# Side-chain substitutions in a nanobody designed against an archaeal RelE/ParE toxin

The surface covered by this binder combines a β-strand near the target's N-terminus with the helices that follow it, presenting hydrophobic side chains amid many charged ones. The target is a type II toxin-antitoxin system RelE/ParE family toxin from a Thermoproteota archaeon, and the binder is a 114-residue nanobody (VHH). All structures and binding outcomes described here are computed, and none is measured.

Target sequence: MNERPKFKLFATESFLKDLERVPKEVKRRIKQRIQEIREDPFREERVREYKNVFKTRIGDYRLAYRVEEDSIILIIVEKRGKIYEELKRRLKGH

Starting binder sequence: QVQLVETGGGLVQPGGSLRLSCTASGFIDDISWMTWYRQAPGKQRELVAVIWGIGGSTNYTDSVRGRFTISRDNTKNMVYLQMNSLKPEDTAVYYCNVDDDDSWGQGTQVTVSS

A model of the two together, with the target as the first chain:
Amino acid sequence: MNERPKFKLFATESFLKDLERVPKEVKRRIKQRIQEIREDPFREERVREYKNVFKTRIGDYRLAYRVEEDSIILIIVEKRGKIYEELKRRLKGH
Amino acid sequence: QVQLVETGGGLVQPGGSLRLSCTASGFIDDISWMTWYRQAPGKQRELVAVIWGIGGSTNYTDSVRGRFTISRDNTKNMVYLQMNSLKPEDTAVYYCNVDDDDSWGQGTQVTVSS
């Protein structure tokens, strides 16, 4: 293939609710990071407990997503201290 | 930088339907999220519905879930709100927004009354 199509972006309902609680200036930074993730979703830090789940830092916030074939699924954006426990809850049962 | 124009509001009886439209001028990329808010007299502006760009994931405030449907047309930079089973408590000025930016349009008035 001469050119790879862009990854499709999806957001869980829980992720959208997370965004409502994030300050506006952080939301802008989140959008920029999502653009970077779509260009190369595999360069971010892996969350080893889960298949194809990655995380990245945005100031005091952490964002986690899963890569499936041609898709990126945004799962959670939360402050650093809460993300691991909540990620487990959202990914319960694989 | 993004200019927003809301249309489609009006006076409707309880149980009726309206379709709101939002035309956005300026740059809106495919990862933008678009929202509808509403503001009733004497109340703060509240979120009604949100739609993510590509992929189309949506969410709604509880009071409209099942009655309202948000959608978007990325090719025309438009977002819509189909409002069914309207109630008097839905009376408000409705605003659209992109990426929760500080820029707001004038809104469109929805009045649900006998």

Residues are numbered sequentially along each chain, without an antibody numbering scheme, and CDR1 to CDR3 are the nanobody's three variable loops. Each trial alters the working design, the best binder so far, and is compared with it. Substitutions are always in the binder and are discarded unless stated otherwise.

## 1. Ser32 and Ile54

Aspartate is introduced in place of both Ser32, which hydrogen-bonds to target Lys31 from CDR1, and Ile54, which only grazes target Leu9 and Arg38 from CDR2. Modelling suggests much better binding, and both substitutions enter the working design.

Asp32 forms a salt bridge with target Lys31, while binder Asp29 loses its contacts with target Lys31 and Gln35. Asp54 pairs with target Arg38, rests against Lys8 and hydrogen-bonds to the Leu9 backbone, including a main-chain link of the kind found between strands. Both acids plausibly suit their basic surroundings, although their contributions cannot be separated.

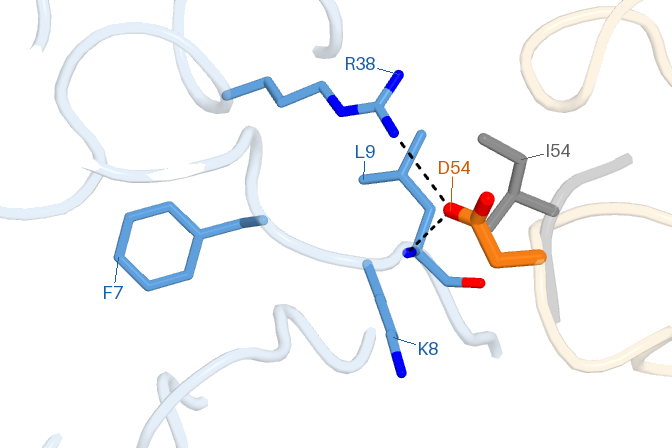
Aspartate in place of Ile54 near target Phe7, Lys8, Leu9 and Arg38, with the old side chain gray, the new one orange and target residues blue. The close-ups each come from a single predicted structure, whose polar contacts are dashed; the text follows the consensus of the predictions, so the two can differ.

## 2. Asp101

Glycine is tried in place of Asp101, a CDR3 residue in marginal contact with target Lys24. The variant is predicted to bind about as tightly as the working design, which is retained. Gly101 makes no persistent contact, and the aspartate probably had little to contribute.

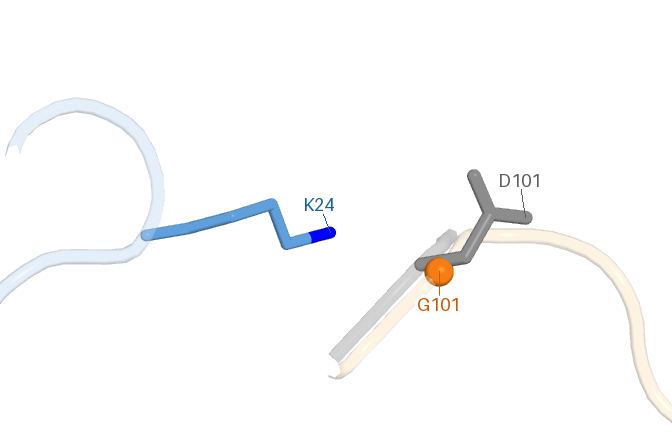
Glycine in place of Asp101, beside target Lys24.

## 3. Trp33

Glutamate stands in place of Trp33, whose ring lies against target Leu19 and Lys27. The computed effect on binding is a large reduction. Glu33 forms a salt bridge with that lysine but no longer covers the leucine. An extra charge pair is apparently a poor exchange for a broad ring that shields nonpolar surface.

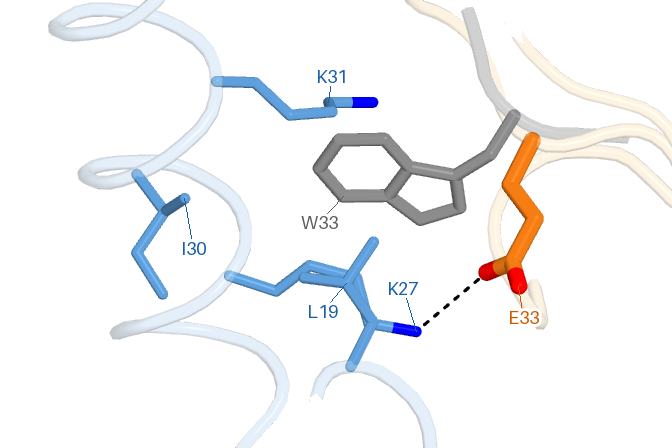
Glutamate in place of Trp33, among target Leu19, Lys27, Ile30 and Lys31.

## 4. Ile31 and Asn59

This trial puts glutamine in place of Ile31, which contacts target Lys31, Ile34 and Gln35, and methionine in place of Asn59, which touches target Leu16. In the model, the complex is destabilized. The binder docks differently, with Met59 against target Leu9 and Gln31 lacking a stable partner. Removing a hydrophobic contact from CDR1, adding a competing one in CDR2, or both could be responsible.

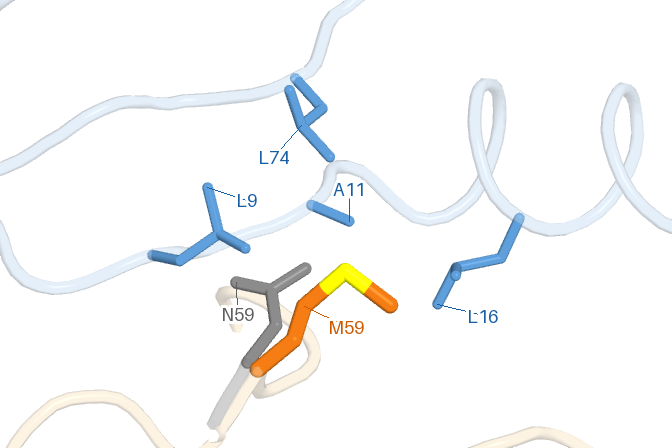
Methionine in place of Asn59 in superimposed designs, with target Leu9, Ala11, Leu16 and Leu74.

## 5. Thr58

Tryptophan is placed at the position of Thr58, which lightly brushes target Glu13 and Leu16. Predicted affinity falls far below that of the working design. The binder shifts, and Trp58 merely skims target Phe10, while binder Trp52 loses target Phe10 and Ala11, and binder Asp54 loses target Lys8. The bulky ring seems to unsettle CDR2 without finding a site of its own.

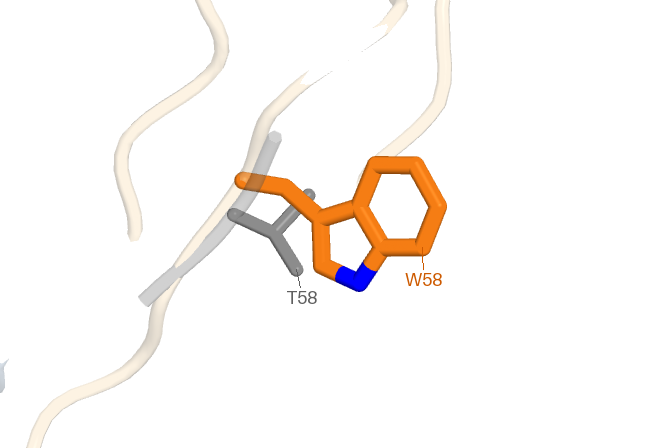
Tryptophan in place of Thr58 in superimposed designs, with no target residue near enough to draw.

## 6. Asn59

Leucine alone is tried in place of Asn59, the neighbour of target Leu16. The predicted outcome is a large loss of affinity. The binder adopts another orientation, with Leu59 against target Leu9, Phe10, Ala11 and Leu74. As with methionine, a nonpolar side chain here may be drawn to the hydrophobic patch at the expense of the original arrangement.

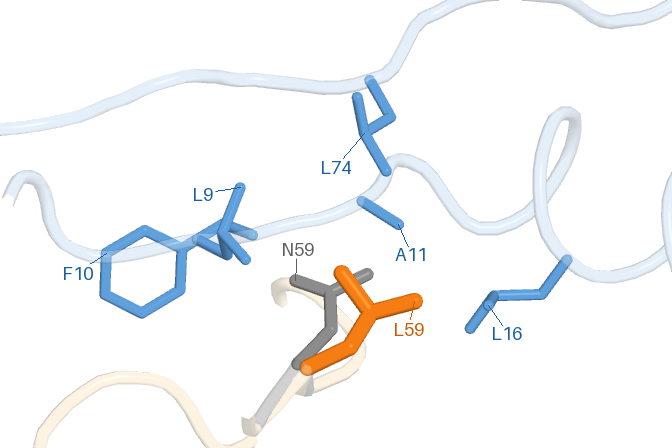
Leucine in place of Asn59 in superimposed designs, with target Leu9, Phe10, Ala11, Leu16 and Leu74.

## 7. Asp54 and Ser57

Glycine in place of Asp54 is combined with lysine in place of Ser57. The aspartate engages target Lys8, Leu9 and Arg38, while the serine sits against target Ala11 and hydrogen-bonds to its backbone. Modelling points to much poorer binding, and no reliable complex emerges. Two attachments to the target strand change together, so either substitution could account for the result.

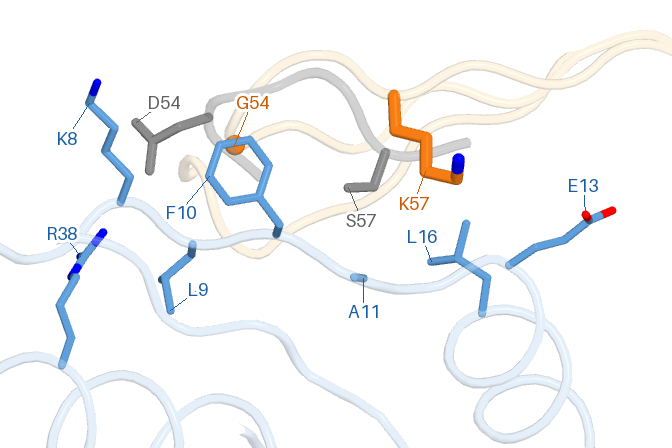
Glycine in place of Asp54 and lysine in place of Ser57, along target Lys8 to Ala11 and near Arg38.

## 8. Val50 and Asp102

Here glutamate is in place of Val50, which contacts target Leu16, and proline in place of Asp102, which forms a salt bridge with target Lys24. The variant is expected to bind far more loosely. Glu50 still reaches the leucine but lies near the like charge of target Glu20, and Pro102 scarcely meets the lysine. Repulsion and the lost ion pair are both plausible costs.

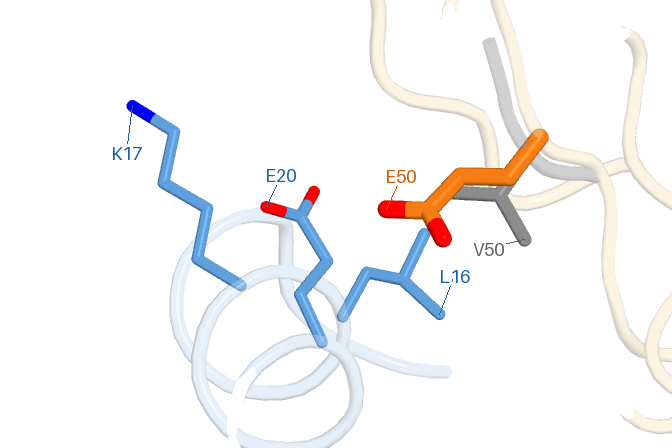
Glutamate in place of Val50, near target Leu16, Lys17 and Glu20.

## 9. Ser57 and Asp100

Alanine is used in place of both Ser57, bonded to the target Ala11 backbone, and Asp100, paired with target Lys27. The predicted effect is a steep reduction in binding. The binder slides, bringing Ala57 onto target Leu9 and Phe10, while Ala100 touches target Lys27 without a salt bridge. The two lost polar interactions probably help set the binder's position, though neither is tested alone here.

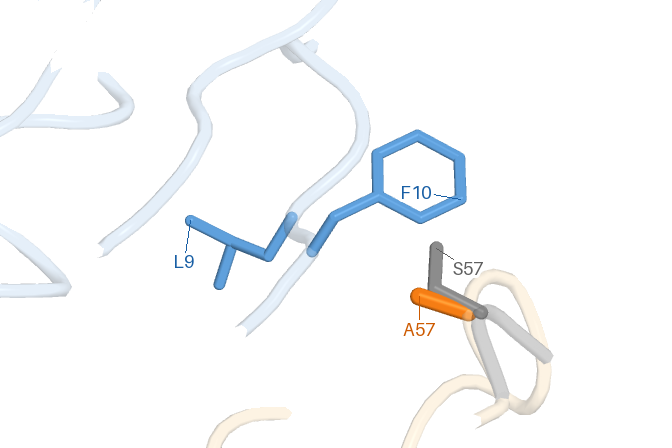
Alanine in place of Ser57 in superimposed designs, with target Leu9 and Phe10.

## 10. Ser57 and Asp102

Phenylalanine in place of Ser57 accompanies glutamate in place of Asp102, altering the partners of target Ala11 and Lys24, respectively. The modelled complex is strongly destabilized and has no dependable geometry. Glutamate preserves the charge, which makes the large ring the likelier cause, but the pair does not establish this.

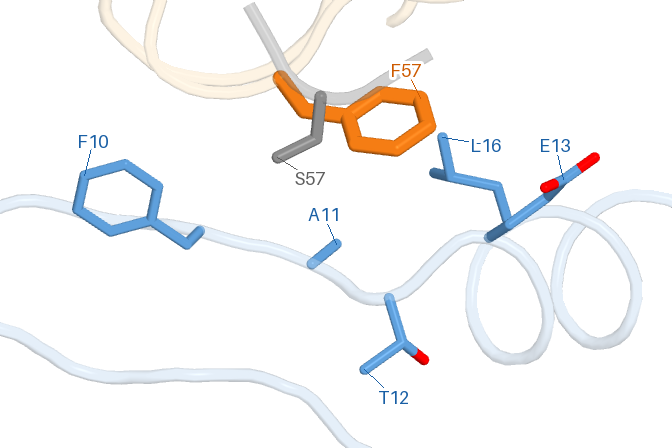
Phenylalanine in place of Ser57, near target Phe10 to Glu13 and Leu16.

## 11. Asp30

Glutamate is tried in place of Asp30, which forms a salt bridge from CDR1 to target Arg38. Predicted affinity rises, and Glu30 joins the working design. The salt bridge persists and the side chain now also lies against the arginine, although binder Leu47 loses contact with target Glu20. The additional methylene presumably gives the acid a more comfortable reach.

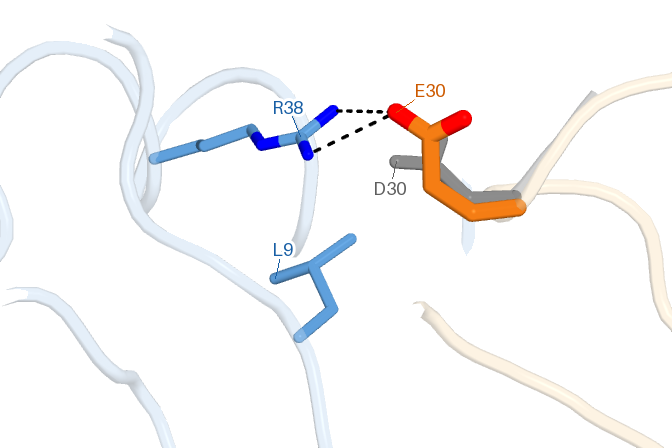
Glutamate in place of Asp30, with target Leu9 and Arg38.

## 12. Ser57

Valine is the sole substitution, in place of Ser57 and its hydrogen bond to the target Ala11 backbone. The prediction is a large loss of affinity. Val57 touches target Ala11, Glu13 and Leu16 but offers no hydroxyl, and binder Asp54 loses its salt bridge with target Arg38. Added nonpolar contact does not appear to compensate for a well-placed hydrogen bond.

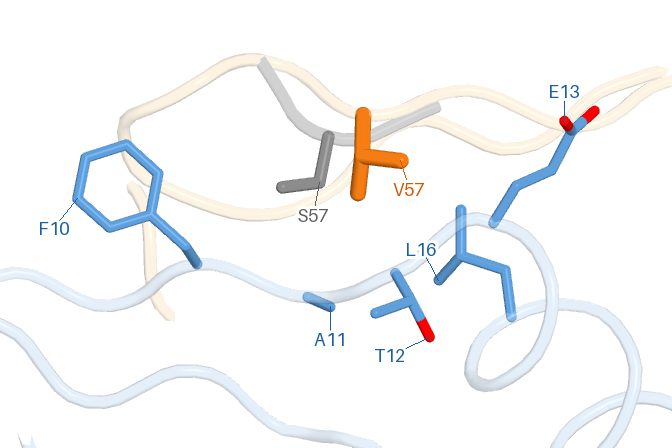
Valine in place of Ser57, near target Phe10 to Glu13 and Leu16.

## 13. Trp33 and Ser57

Asparagine is put in place of Trp33, which now contacts target Leu19, Ile30, Lys31 and Ile34, and glycine in place of Ser57, the partner of target Ala11. The calculations suggest much weaker binding and leave the binder's placement uncertain. Losing the ring and losing the hydroxyl could each matter, given the single substitutions in trials 3 and 12.

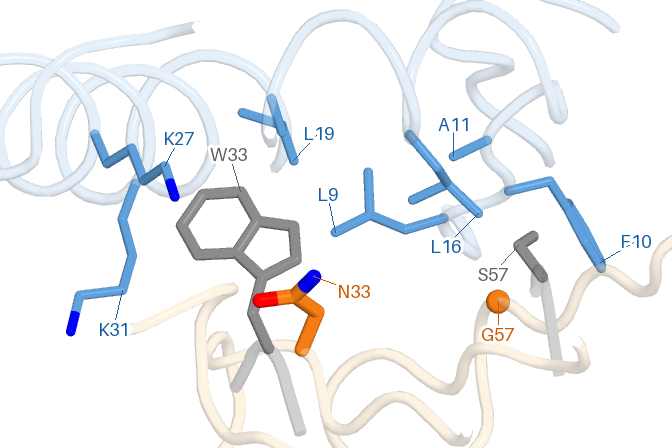
Asparagine in place of Trp33 and glycine in place of Ser57, with target residues including Ala11, Leu19, Lys27 and Lys31.

## 14. Trp33 and Asp54

Glutamine in place of Trp33 is paired with alanine in place of Asp54. The tryptophan covers the target helices around Leu19 and Ile34, and the aspartate meets target Lys8, Leu9 and Arg38. The variant is predicted to bind much less tightly, with no well-defined docking. Glutamine probably cannot replace the ring's nonpolar surface, and the cost of the alanine remains unresolved.

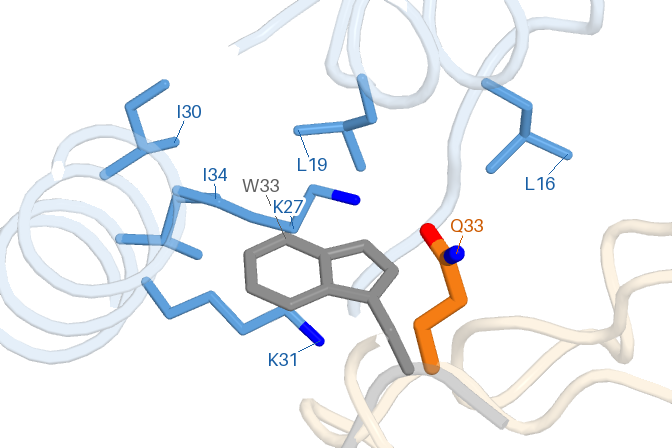
Glutamine in place of Trp33, among target Leu16, Leu19, Lys27, Ile30, Lys31 and Ile34.

## 15. Gly55 and Ser57

Tyrosine appears in place of both Gly55, which just reaches target Leu9 and Phe10, and Ser57, bonded to target Ala11. The computed effect is a severe reduction in binding, and no credible arrangement is found. Two rings may crowd a loop that runs close to the target strand, and tyrosine's distant hydroxyl is unlikely to mimic serine's.

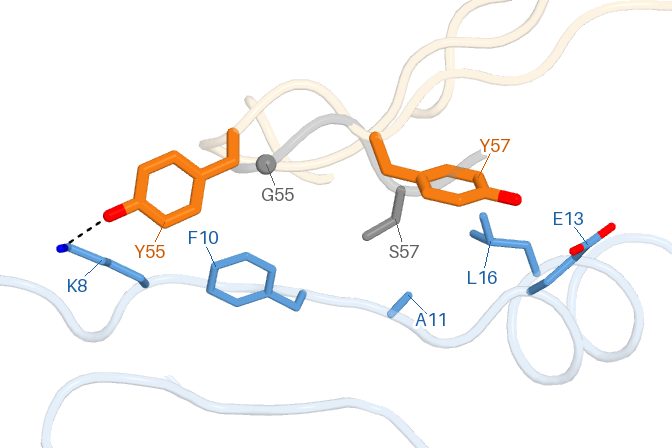
Tyrosine in place of Gly55 and Ser57, near target Lys8, Phe10, Ala11, Glu13 and Leu16.

## 16. Gly53 and Asp100

This variant has glutamine in place of Gly53, at the fringe of target Leu9, and glutamate in place of Asp100, the salt-bridge partner of target Lys27. When modelled, the complex is greatly destabilized.

The binder shifts, leaving Gln53 in faint contact with target Gln35. Glu100 touches target Leu19, approaches the like-charged Glu20 and keeps only a backbone hydrogen bond to Lys27. Binder Glu30 also loses target Arg38. Either enlargement could have displaced these charge pairs.

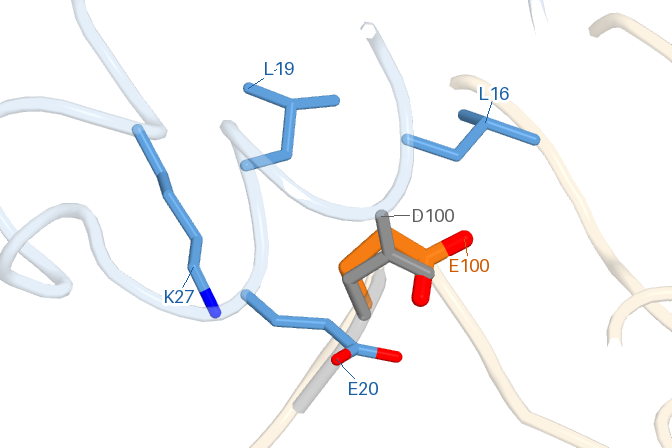
Glutamate in place of Asp100 in superimposed designs, with target Leu16, Leu19, Glu20 and Lys27.

## 17. Ser57

Glutamate alone is tried in place of Ser57, at the target Ala11 backbone. Computed affinity drops sharply, and the binder cannot be positioned with confidence. Glutamate is polar but longer and ordinarily unable to donate a hydrogen bond. Together with the other variants here, this suggests a requirement for a short side chain bearing a hydroxyl.

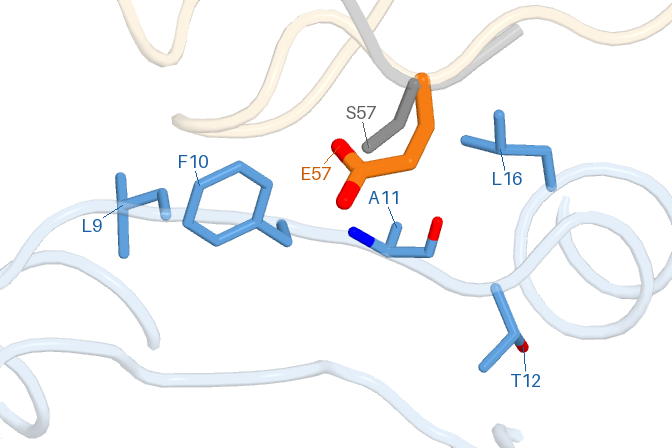
Glutamate in place of Ser57 in superimposed designs, with target Leu9 to Thr12 and Leu16.

## 18. Gly55 and Asp100

Aspartate in place of Gly55, which grazes target Leu9 and Phe10, comes with leucine in place of Asp100, paired with target Lys27. A large loss of affinity is predicted, without a trustworthy structure to explain it. Leucine cannot form the salt bridge, and the CDR2 turn may need glycine's flexibility, but both explanations are tentative.

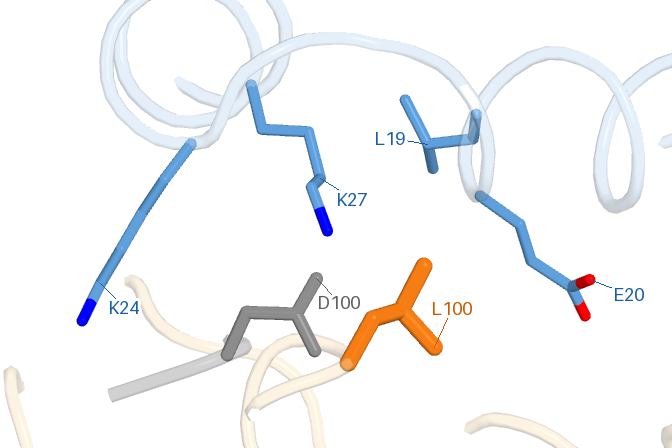
Leucine in place of Asp100, near target Leu19, Glu20, Lys24 and Lys27.

## 19. Trp52 and Asn59

Phenylalanine is introduced in place of Trp52, which covers target Leu9, Phe10, Ala11, Ile34 and Leu74, together with arginine in place of Asn59, which now touches target Glu13 and Leu16 and hydrogen-bonds to Glu20. Modelling suggests better binding, and both substitutions are kept.

Phe52 retains all these ring contacts except target Ile34. Arg59 lies along the target helix and forms salt bridges with Glu13 and Glu20, despite the nearby positive Lys17. Binder Asp54 loses its salt bridge with target Arg38, and binder Glu30 loses its packing there. Unlike methionine or leucine, arginine complements the helix's two acids, a plausible benefit that cannot be separated from that of the smaller ring.

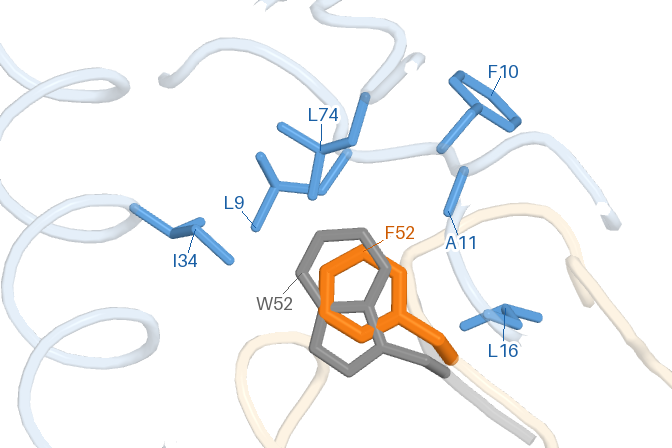
Phenylalanine in place of Trp52, among target Leu9, Phe10, Ala11, Leu16, Ile34 and Leu74.

## The resulting design and what the target favors

The best design overall carries Glu30, Asp32, Phe52, Asp54 and Arg59. It is predicted to bind far better than the starting nanobody, through a confidently modelled interface.

Final binder sequence: QVQLVETGGGLVQPGGSLRLSCTASGFIDEIDWMTWYRQAPGKQRELVAVIFGDGGSTRYTDSVRGRFTISRDNTKNMVYLQMNSLKPEDTAVYYCNVDDDDSWGQGTQVTVSS

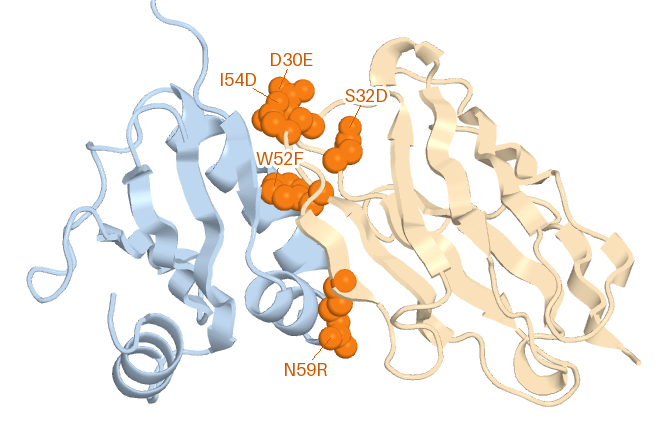
The final complex, with the target pale blue, the binder pale orange and side chains that differ from the start as orange spheres.

The predictions favor a nonpolar centre, with an aromatic residue at binder position 52 over target Leu9, Phe10, Ala11 and Leu74, and binder Trp33 over target Leu19. Binder Ile31 and Val50 extend this cover to target Ile34 and Leu16, respectively. Along the target strand, they favor binder Asp54 at the Leu9 backbone and binder Ser57 at the Ala11 backbone.

Around this centre, the modelled preference is for complementary charge. Binder Glu30 meets target Arg38, binder Asp32 and Asp99 meet target Lys31, binder Asp100 meets target Lys27, and binder Asp102 meets target Lys24. Binder Arg59 answers the acidic target Glu13 and Glu20, whereas the side chain at binder position 101 appears dispensable.

The predictions argue against replacing binder Ser57, putting smaller polar residues at position 33, or placing tryptophan at 58 or leucine at 59. With less certainty, because these substitutions come only in pairs, they also discourage enlarging binder Gly53 or Gly55, altering binder Asp100 or Asp102, and bringing an acid close to target Glu20.